Substitutions in a Minibinder Against a GIY-YIG Domain

The target was a GIY-YIG domain-containing protein from an unclassified member of the candidate division Zixibacteria, and the sequence used may be only one domain of it. The GIY-YIG fold is best known from nucleases that cut DNA.

Target sequence: MPIHYPKHDFIDFYISTVPDKAGVYALWDETEIIFYGWTRDSIRGELYNHKHGRHGSCTRAAVYFNYQPTLFPDYKYRELIREFESEHNRPPRCHES

The starting binder was a minibinder of 80 residues.

Starting design: MSEEEFRRRVRAFIAHFVRLFLGHSDDPEEFRREAFDIARMHMFAYVPDLSPAQERFIREEAERGLRAYERLLRERRRRR

This is the structural model for those sequences.
């Protein structure tokens, strides 16, 4: 089950509205999800890290994001990845290396 | 979370959102379209099961934020 809408532009303004809590997030290009991530610490912090290139250039180039707070982010992350791989027969492209 | 802490967090977030929005857009209709939904999503991290009264409070505070934003926009425009 994907992260629910809405998506927001991947810019500092919208990232600043994200809670400093545990959860999962998706990064998107113009057409599809390119990365799923999770954190037990801070969704906002991880989104800033991606925006500033601290997790590489692939996710820095994202144009949208959305997120879901959860107490069990690793469990939810595995569900998201499994569902994506089932639908596309590959992981999201920024997980490919 | 106590009701007092919930209200305090909502007010603090709306104040934060107003100041962020002043640097983001000059369009009050964009503020109106986004403020409640963004504040509600933010508060899910603290209260996963928002009551109708809590959602109503968030909406009311978003409307107060809109009026504050509009005042700050007018003040900024007069200084130019």
């Amino acid at each position: 089950m994907p992260i629910h809408y809405p998506k927001h532009d991947f810019i500092d303004f919208y990232i600043s509205t994200v809670p400093d809590k545990a959860g999962v997030y998706a990064l998107w290009d113009e057409t599809e999800i390119i990365f799923y991530g999770w954190t037990r610490d801070s969704i906002r912090g991880e989104l800033y890290n991606h925006k500033h290139g601290r997790h590489g250039s692939c996710t820095r180039a994202a144009v949208y994001f959305n997120y879901q707070p959860t107490l069990f982010p690793d469990y939810k992350y595995r569900e998201l990845i499994r569902e994506f791989e089932s639908e596309h027969n590959r992981p999201p492209r920024c997980h490919e290396s | 979370m106590s009701e007092e802490e919930f209200r305090r967090r909502v007010r603090a977030f709306i104040a934060h959102f107003v100041r962020l929005f002043l640097g983001h857009s000059d369009d009050p209709e964009e503020f109106r379209r986004e403020a409640f939904d963004i504040a509600r999503m933010h508060m899910f991290a603290y209260v996963p099961d928002l009551s109708p009264a809590q959602e109503r409070f968030i909406r009311e505070e978003a409307e107060r934020g809109l009026r504050a934003y509009e005042r700050l926009l007018r003040e900024r425009r007069r200084r130019r």

The site combined a helical stretch of the target (F13, Y14, S16, T17), strand residues Y67 and P69, and loop residues Y5, P6, H8, I11, V18, P19, D20 and K21. It was therefore rich in aromatic rings and prolines, with a few polar groups among them. The starting binder met it with two helices. On helix 1, binder residues F13, F17, L20, F21 and H24 lay mainly against target F13, with S16 and T17 beside it. On helix 2, E34 hydrogen-bonded to target Y14, I38 sat among H8, Y14 and T17, M41 touched Y67, and H42, A45 and Y46 covered P19, K21 and P69.

Structures and binding effects alike were calculated, not measured. Each trial below was compared with the running best, the most favored design up to that point.

Trial 1 combined M41->D/H42->Y, two neighbors on helix 2. The pair was predicted to improve binding and became the running best. M41 had touched target Y67; D41 reached both Y5 and Y67. H42 had rested on P19 while its side chain hydrogen-bonded to the backbone of T17. Y42 gave up that bond but kept P19, and its own backbone hydrogen-bonded to Y67. Elsewhere, binder E30 gained a hydrogen bond to Y14, and D37 met P6. Tyrosine's larger ring may suit the proline, though the two changes were not separated.

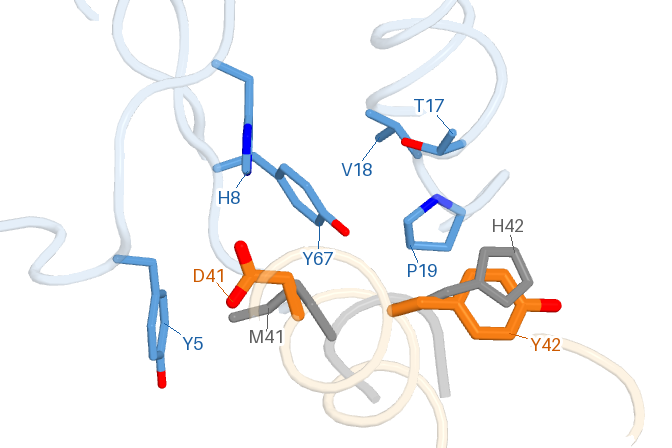
M41->D/H42->Y, with the old side chains in gray, the new ones in orange and target residues including Y5, P19 and Y67 in blue. Here and below, any dashes link polar atoms that lie close in one sampled model; the text counts only contacts that most of the models share.

Trial 2 made the substitution E5->A, near the start of the binder. It outperformed the running best in silico and was carried forward. Neither the glutamate nor the alanine made a steady contact with the target. The change removed a negative charge, but the contacts do not explain the gain.

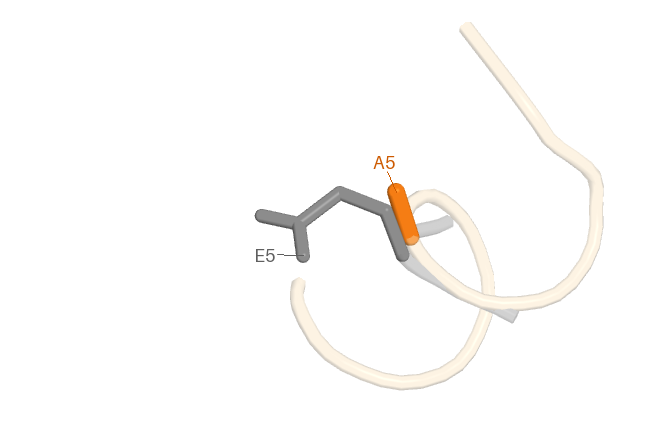
E5->A, with no target residue close enough to be drawn.

Trial 3 made the substitution Y42->W on helix 2. The calculation strongly disfavored it, and the running best stood. Y42 had rested on target P19, with its backbone hydrogen-bonded to Y67; with tryptophan, the model no longer gave a trustworthy placement of the binder. Both side chains are aromatic, so the larger size of tryptophan may have been the difficulty.

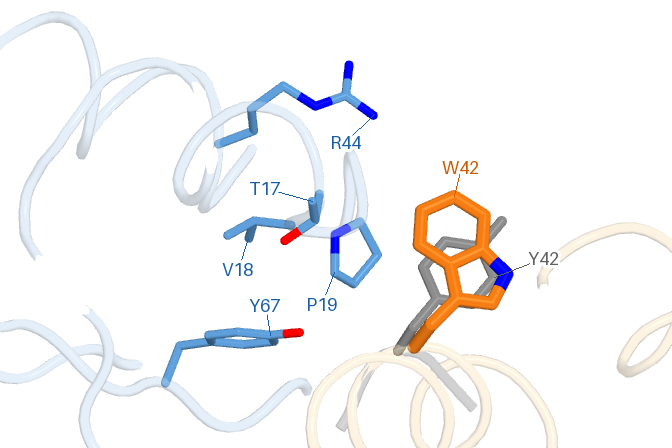
Y42->W, shown with target residues T17, V18, P19, R44 and Y67.

Trial 4 made the substitution F21->N on helix 1. It was predicted to impair binding severely and was dropped. F21 had lain against target F13, one ring beside another. Asparagine is smaller and polar, which probably made it a poor partner for that ring, and the predicted complex lost its reliable arrangement.

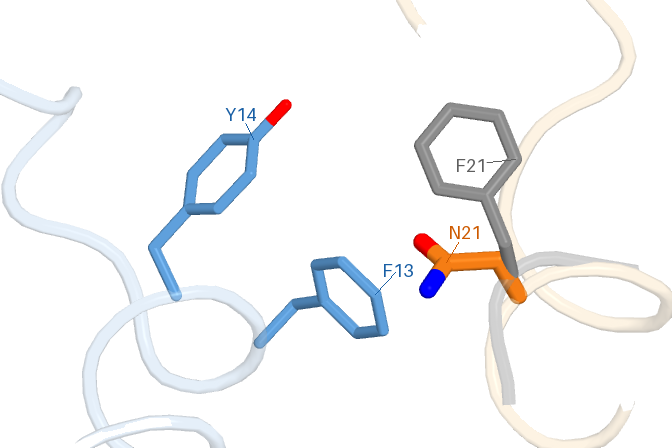
F21->N, laid onto the earlier design's pose, with target residues F13 and Y14.

Trial 5 combined D37->E/F44->L on helix 2. The pair was favored by the calculation and entered the running best. E37 kept the negative charge and the contact with target P6, whereas L44 made only a marginal contact with Y5 where F44 had covered Y5 and P69. Other contacts moved as well. Binder F13 now met T17, L20 met S16, and the side chain of H16 hydrogen-bonded to the backbone of S16. In exchange, hydrogen bonds from E30 to Y14 and from E34 and D41 to H8 disappeared. The fuller helix 1 contact may account for the gain, but neither substitution can be credited alone.

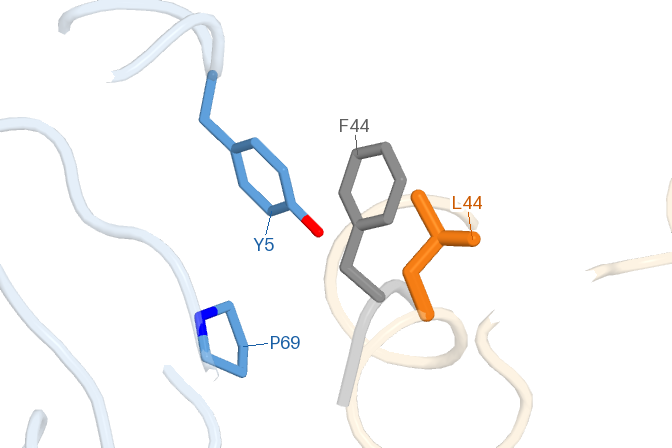
F44->L, shown with target residues Y5 and P69.

Trial 6 made the substitution F17->Y on helix 1. It was predicted to improve binding and was kept. Both side chains lay against target F13 and T17. The added hydroxyl made no recorded hydrogen bond, so the contacts leave the improvement unexplained.

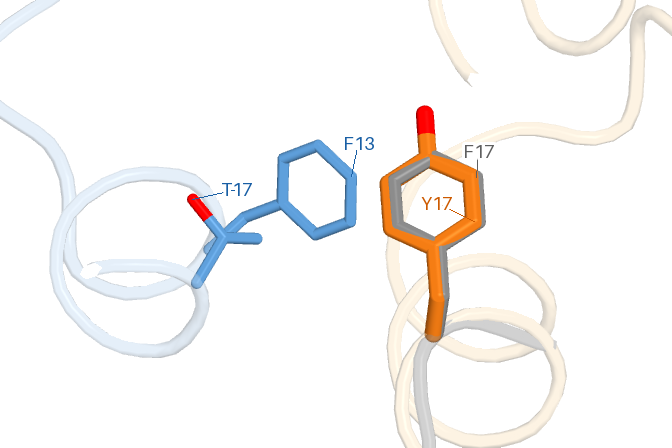
F17->Y, shown with target residues F13 and T17.

Trial 7 combined F13->H on helix 1 with A45->F on helix 2. The pair underperformed by a wide margin in silico, leaving the running best unchanged. Binder F13 had met target T17, and A45 had sat against P19, K21 and P69. No dependable pose emerged for the variant. Phenylalanine is far bulkier than alanine and may have crowded position 45, although F13->H could equally have contributed.

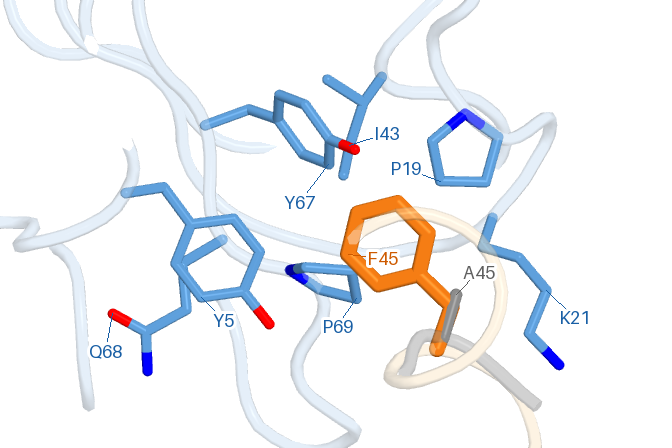
A45->F, laid onto the earlier design's pose, with target residues including P19, K21 and P69.

Trial 8 combined F13->K/E34->R/I38->V. It was strongly disfavored by the calculation and not retained. E34 had hydrogen-bonded to target Y14, and I38 had filled the space among H8, Y14 and T17; the variant's placement was too uncertain to read new contacts. Two substitutions introduced positive charge, one of them in place of a hydrophobic ring, which may have been costly. The trial does not say which change mattered most.

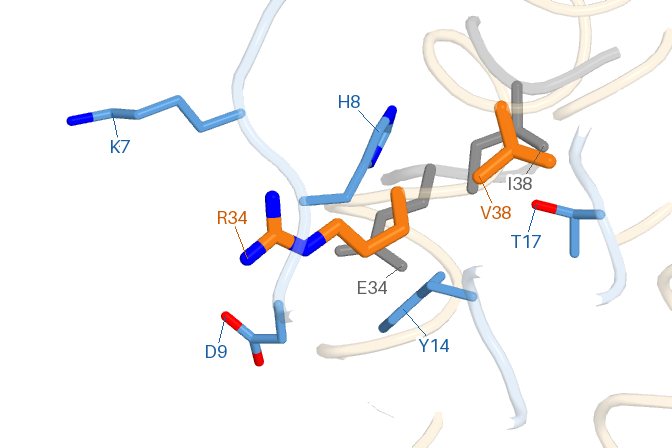
E34->R and I38->V, shown with target residues including H8, Y14 and T17.

Trial 9 combined F13->S/H16->Y/E30->P. Binding was predicted to be much impaired, and the running best stood. Before the change, binder F13 met target T17, the H16 side chain hydrogen-bonded to the backbone of S16, and E30 only grazed Y14. The model could not place the variant with confidence. Serine is too small and polar to replace a phenylalanine ring, a likely part of the loss, but the other two changes remain possible causes.

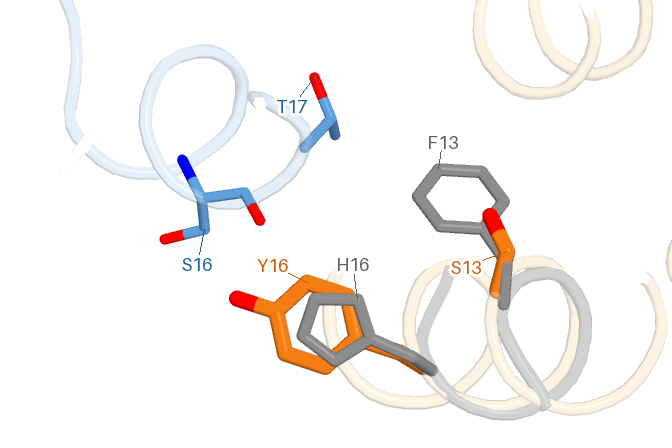
F13->S and H16->Y, laid onto the earlier design's pose, with target residues S16 and T17.

Trial 10 combined H16->Y/L20->F on helix 1 with E34->R on helix 2. This variant fell far behind the running best in silico and was discarded. It altered the hydrogen bond from H16 to the backbone of target S16, the contact of L20 with F13 and S16, and the hydrogen bond from E34 to Y14. Again no reliable pose resulted. Reversing the charge at position 34 may have contributed, but nothing here isolates it.

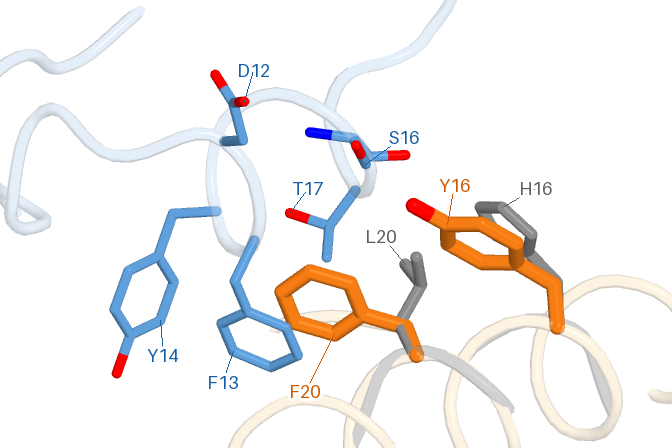
H16->Y and L20->F, laid onto the earlier design's pose, with target residues including F13, Y14 and S16.

Trial 11 combined H24->Y on helix 1 with A45->G on helix 2. The calculation strongly disfavored the pair, and neither change was kept. Y24 held the contact with target F13 and added both contact and a hydrogen bond with Y14. G45, however, only skimmed P19, K21 and P69, where A45 had sat firmly. Glycine's missing side chain may have cost more than tyrosine gained, though the two effects were not separated.

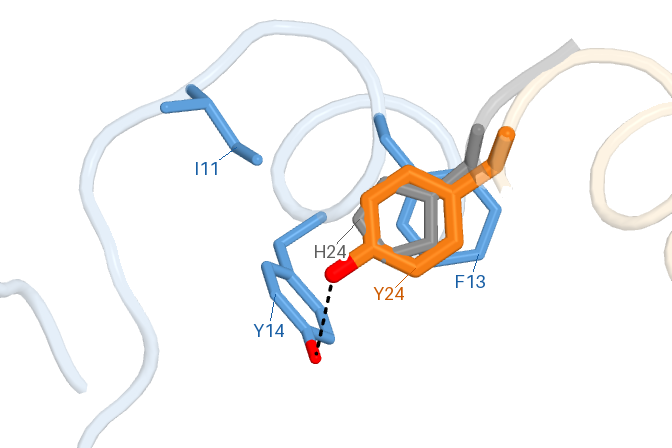
H24->Y, shown with target residues I11, F13 and Y14.

Trial 12 combined H16->S/F21->W on helix 1. It was predicted to impair binding severely, so the running best did not change. H16 had hydrogen-bonded through its side chain to the backbone of target S16, and F21 had lain against F13. The variant had no well-defined placement. Serine is much shorter than histidine and may not have replaced its bond, but the larger ring at position 21 could also have been at fault.

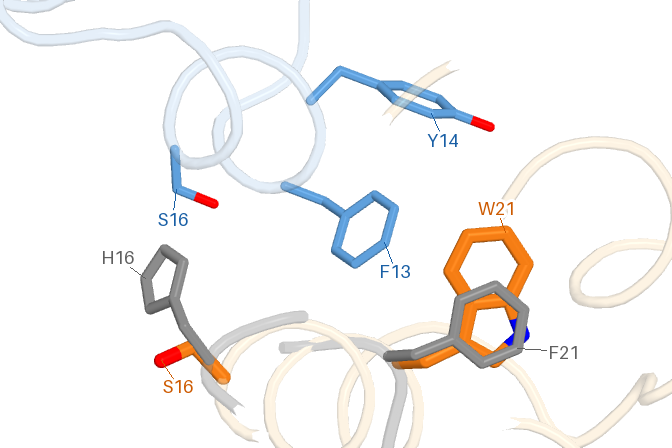
H16->S and F21->W, shown with target residues F13, Y14 and S16.

Trial 13 combined Y17->N on helix 1 with D41->E on helix 2. The pair underperformed badly in silico and was set aside. Y17 had covered target F13 and T17, while D41 had met Y5; neither contact could be read reliably in the variant. Glutamate preserves the charge of aspartate, whereas asparagine removes an aromatic ring, so the change at position 17 seems the likelier cause.

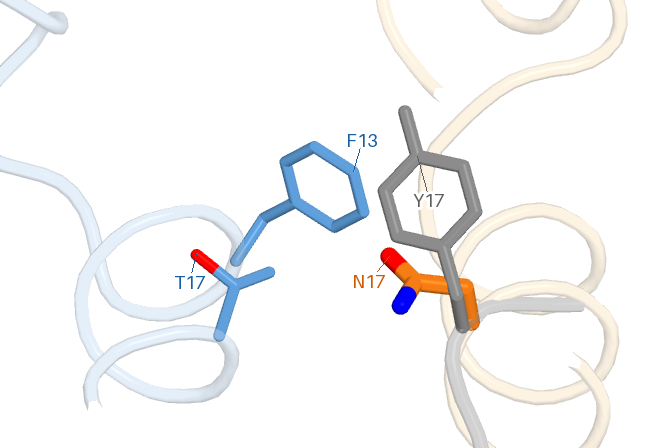
Y17->N, laid onto the earlier design's pose, with target residues F13 and T17.

Trial 14 combined E30->R/E37->S/D41->H on helix 2. The calculation favored the set, and all three changes joined the running best. R30 hydrogen-bonded to target Y14, which E30 had only brushed. H41 met both Y5 and P6, where D41 had met Y5 alone. S37 kept just a trace of the former contact with P6. The gains at positions 30 and 41 may have outweighed that loss, but the shares are unknown.

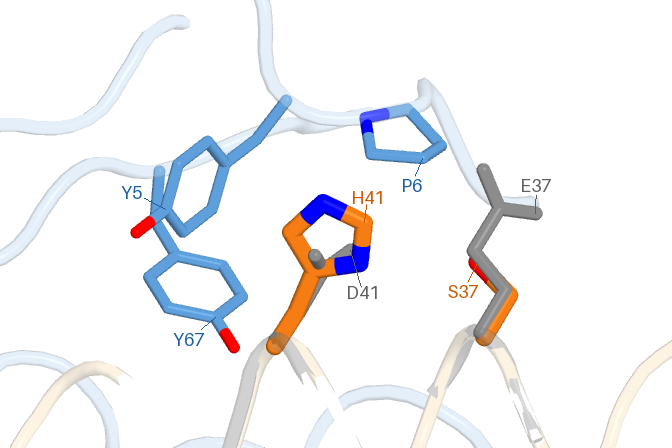
E37->S and D41->H, shown with target residues Y5, P6 and Y67.

Trial 15 combined F13->I on helix 1 with Y42->F on helix 2. The pair was predicted to bind much more weakly and was rejected. Binder F13 had met target T17, and Y42 had rested on P19. The model found no convincing pose. Isoleucine stays hydrophobic but lacks a ring, and phenylalanine keeps the ring but lacks the hydroxyl; the contacts do not show which loss mattered.

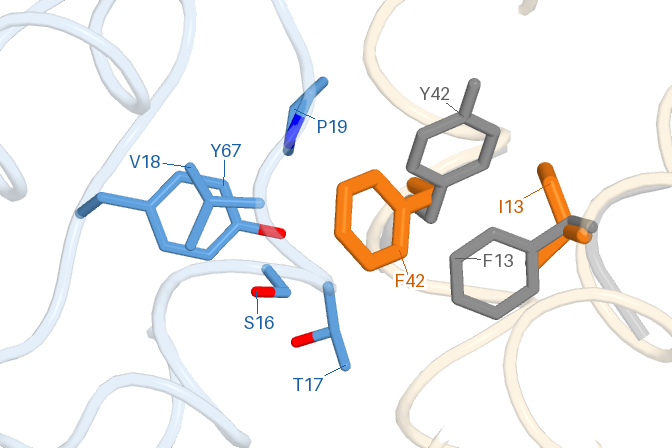
F13->I and Y42->F, laid onto the earlier design's pose, with target residues including T17, P19 and Y67.

Trial 16 made the substitution Y46->F on helix 2. The calculation rated it about level with the running best, which was retained. Both rings lay against target K21. The hydroxyl therefore appears to matter little here.

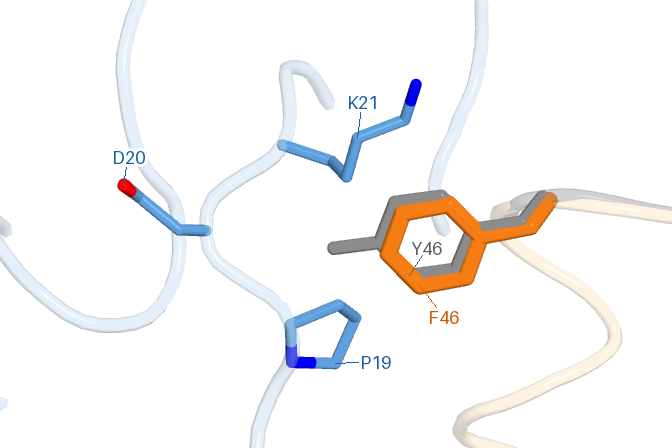
Y46->F, shown with target residues P19, D20 and K21.

Trial 17 made the substitution L44->M on helix 2. Predicted binding was essentially unchanged, and leucine stayed in the running best. M44 made a fuller contact with target Y5 than L44 had, yet this brought no clear gain. Both side chains are hydrophobic and of similar size, which may be why they scarcely differed.

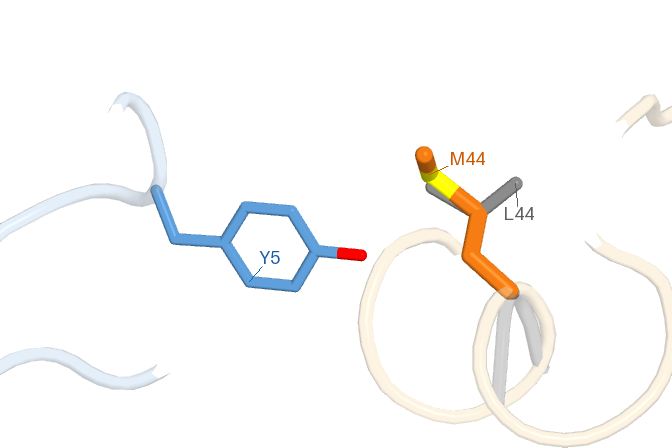
L44->M, shown with target residue Y5.

Trial 18 combined Y17->F/F21->W on helix 1 with A45->S on helix 2. It was strongly disfavored, and the running best stood. F17 still covered target F13 and T17, and W21 still met F13. S45 kept P19 and P69, added K21, and hydrogen-bonded to K21 through its backbone. Meanwhile, H16 lost its side-chain bond to the S16 backbone, and L20 lost its contact with S16. Those losses may have contributed, but the contacts do not fully explain so large a drop.

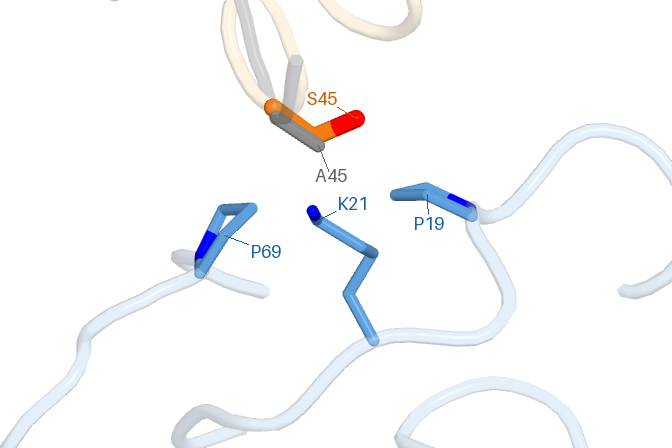
A45->S, shown with target residues P19, K21 and P69.

Trial 19 made the substitution Y17->N alone on helix 1. It was predicted to impair binding severely and was not adopted. Y17 had covered target F13 and T17; with asparagine, the binder's position became unreliable. A small polar side chain probably cannot replace the aromatic surface. This single change was enough for a large predicted loss, without D41->E beside it.

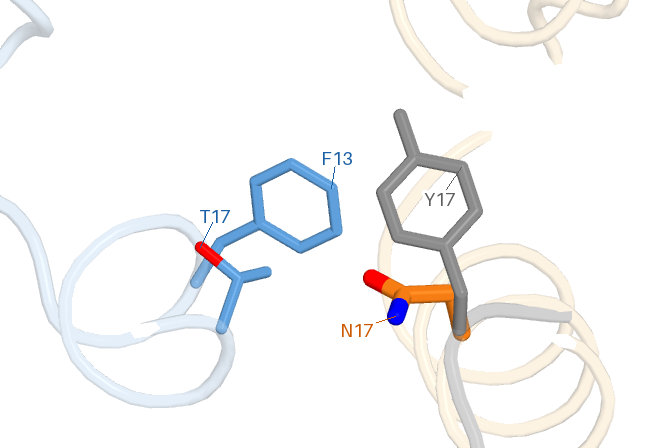
Y17->N, laid onto the earlier design's pose, with target residues F13 and T17.

The overall best was the design reached in trial 14, predicted to bind far better than the start. It differed from the start by E5->A, F17->Y, E30->R, D37->S, M41->H, H42->Y and F44->L.

Final design: MSEEAFRRRVRAFIAHYVRLFLGHSDDPERFRREAFSIARHYMLAYVPDLSPAQERFIREEAERGLRAYERLLRERRRRR

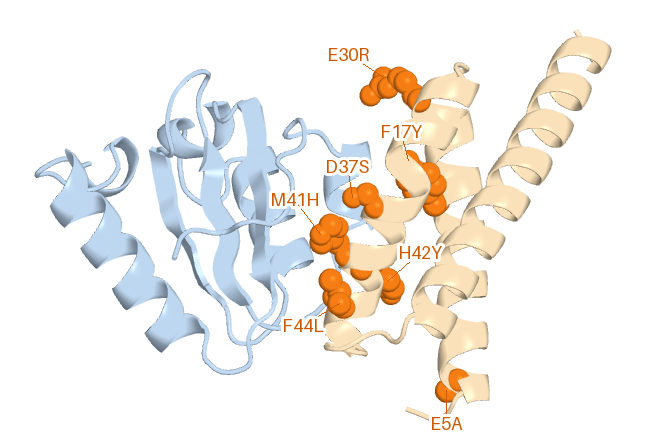
The whole final complex, with the target in pale blue, the binder in pale orange and the side chains that differ from the start as orange spheres.

The predictions favor a binder that covers target F13, S16 and T17 with a largely hydrophobic, aromatic helix 1. Position 17 needs an aromatic ring: tyrosine was favored over phenylalanine when tested alone, and asparagine was strongly disfavored. Position 21 also needs its phenylalanine in place of a small polar residue; tryptophan fared badly there, but only in company. Every replacement of binder F13 accompanied a large predicted loss, as did those of H16 and L20, yet none was tested alone. Keeping all three is the cautious choice.

On helix 2, tyrosine at position 42 suits target P19. Tryptophan alone was strongly disfavored, while phenylalanine was tried only alongside F13->I. Alanine is the safest choice at position 45, since phenylalanine, glycine and serine all appeared in failed combinations. E34 is worth keeping for its hydrogen bond to Y14, because both combinations that reversed its charge did badly. Arginine at position 30 and histidine at position 41 arrived together in a favored set, so their separate value is unsettled. Position 46 accepts tyrosine or phenylalanine against K21, and position 44 accepts leucine or methionine near Y5. The clearest things to avoid are asparagine at positions 17 and 21 and tryptophan at position 42, each of which was predicted to be severely damaging on its own.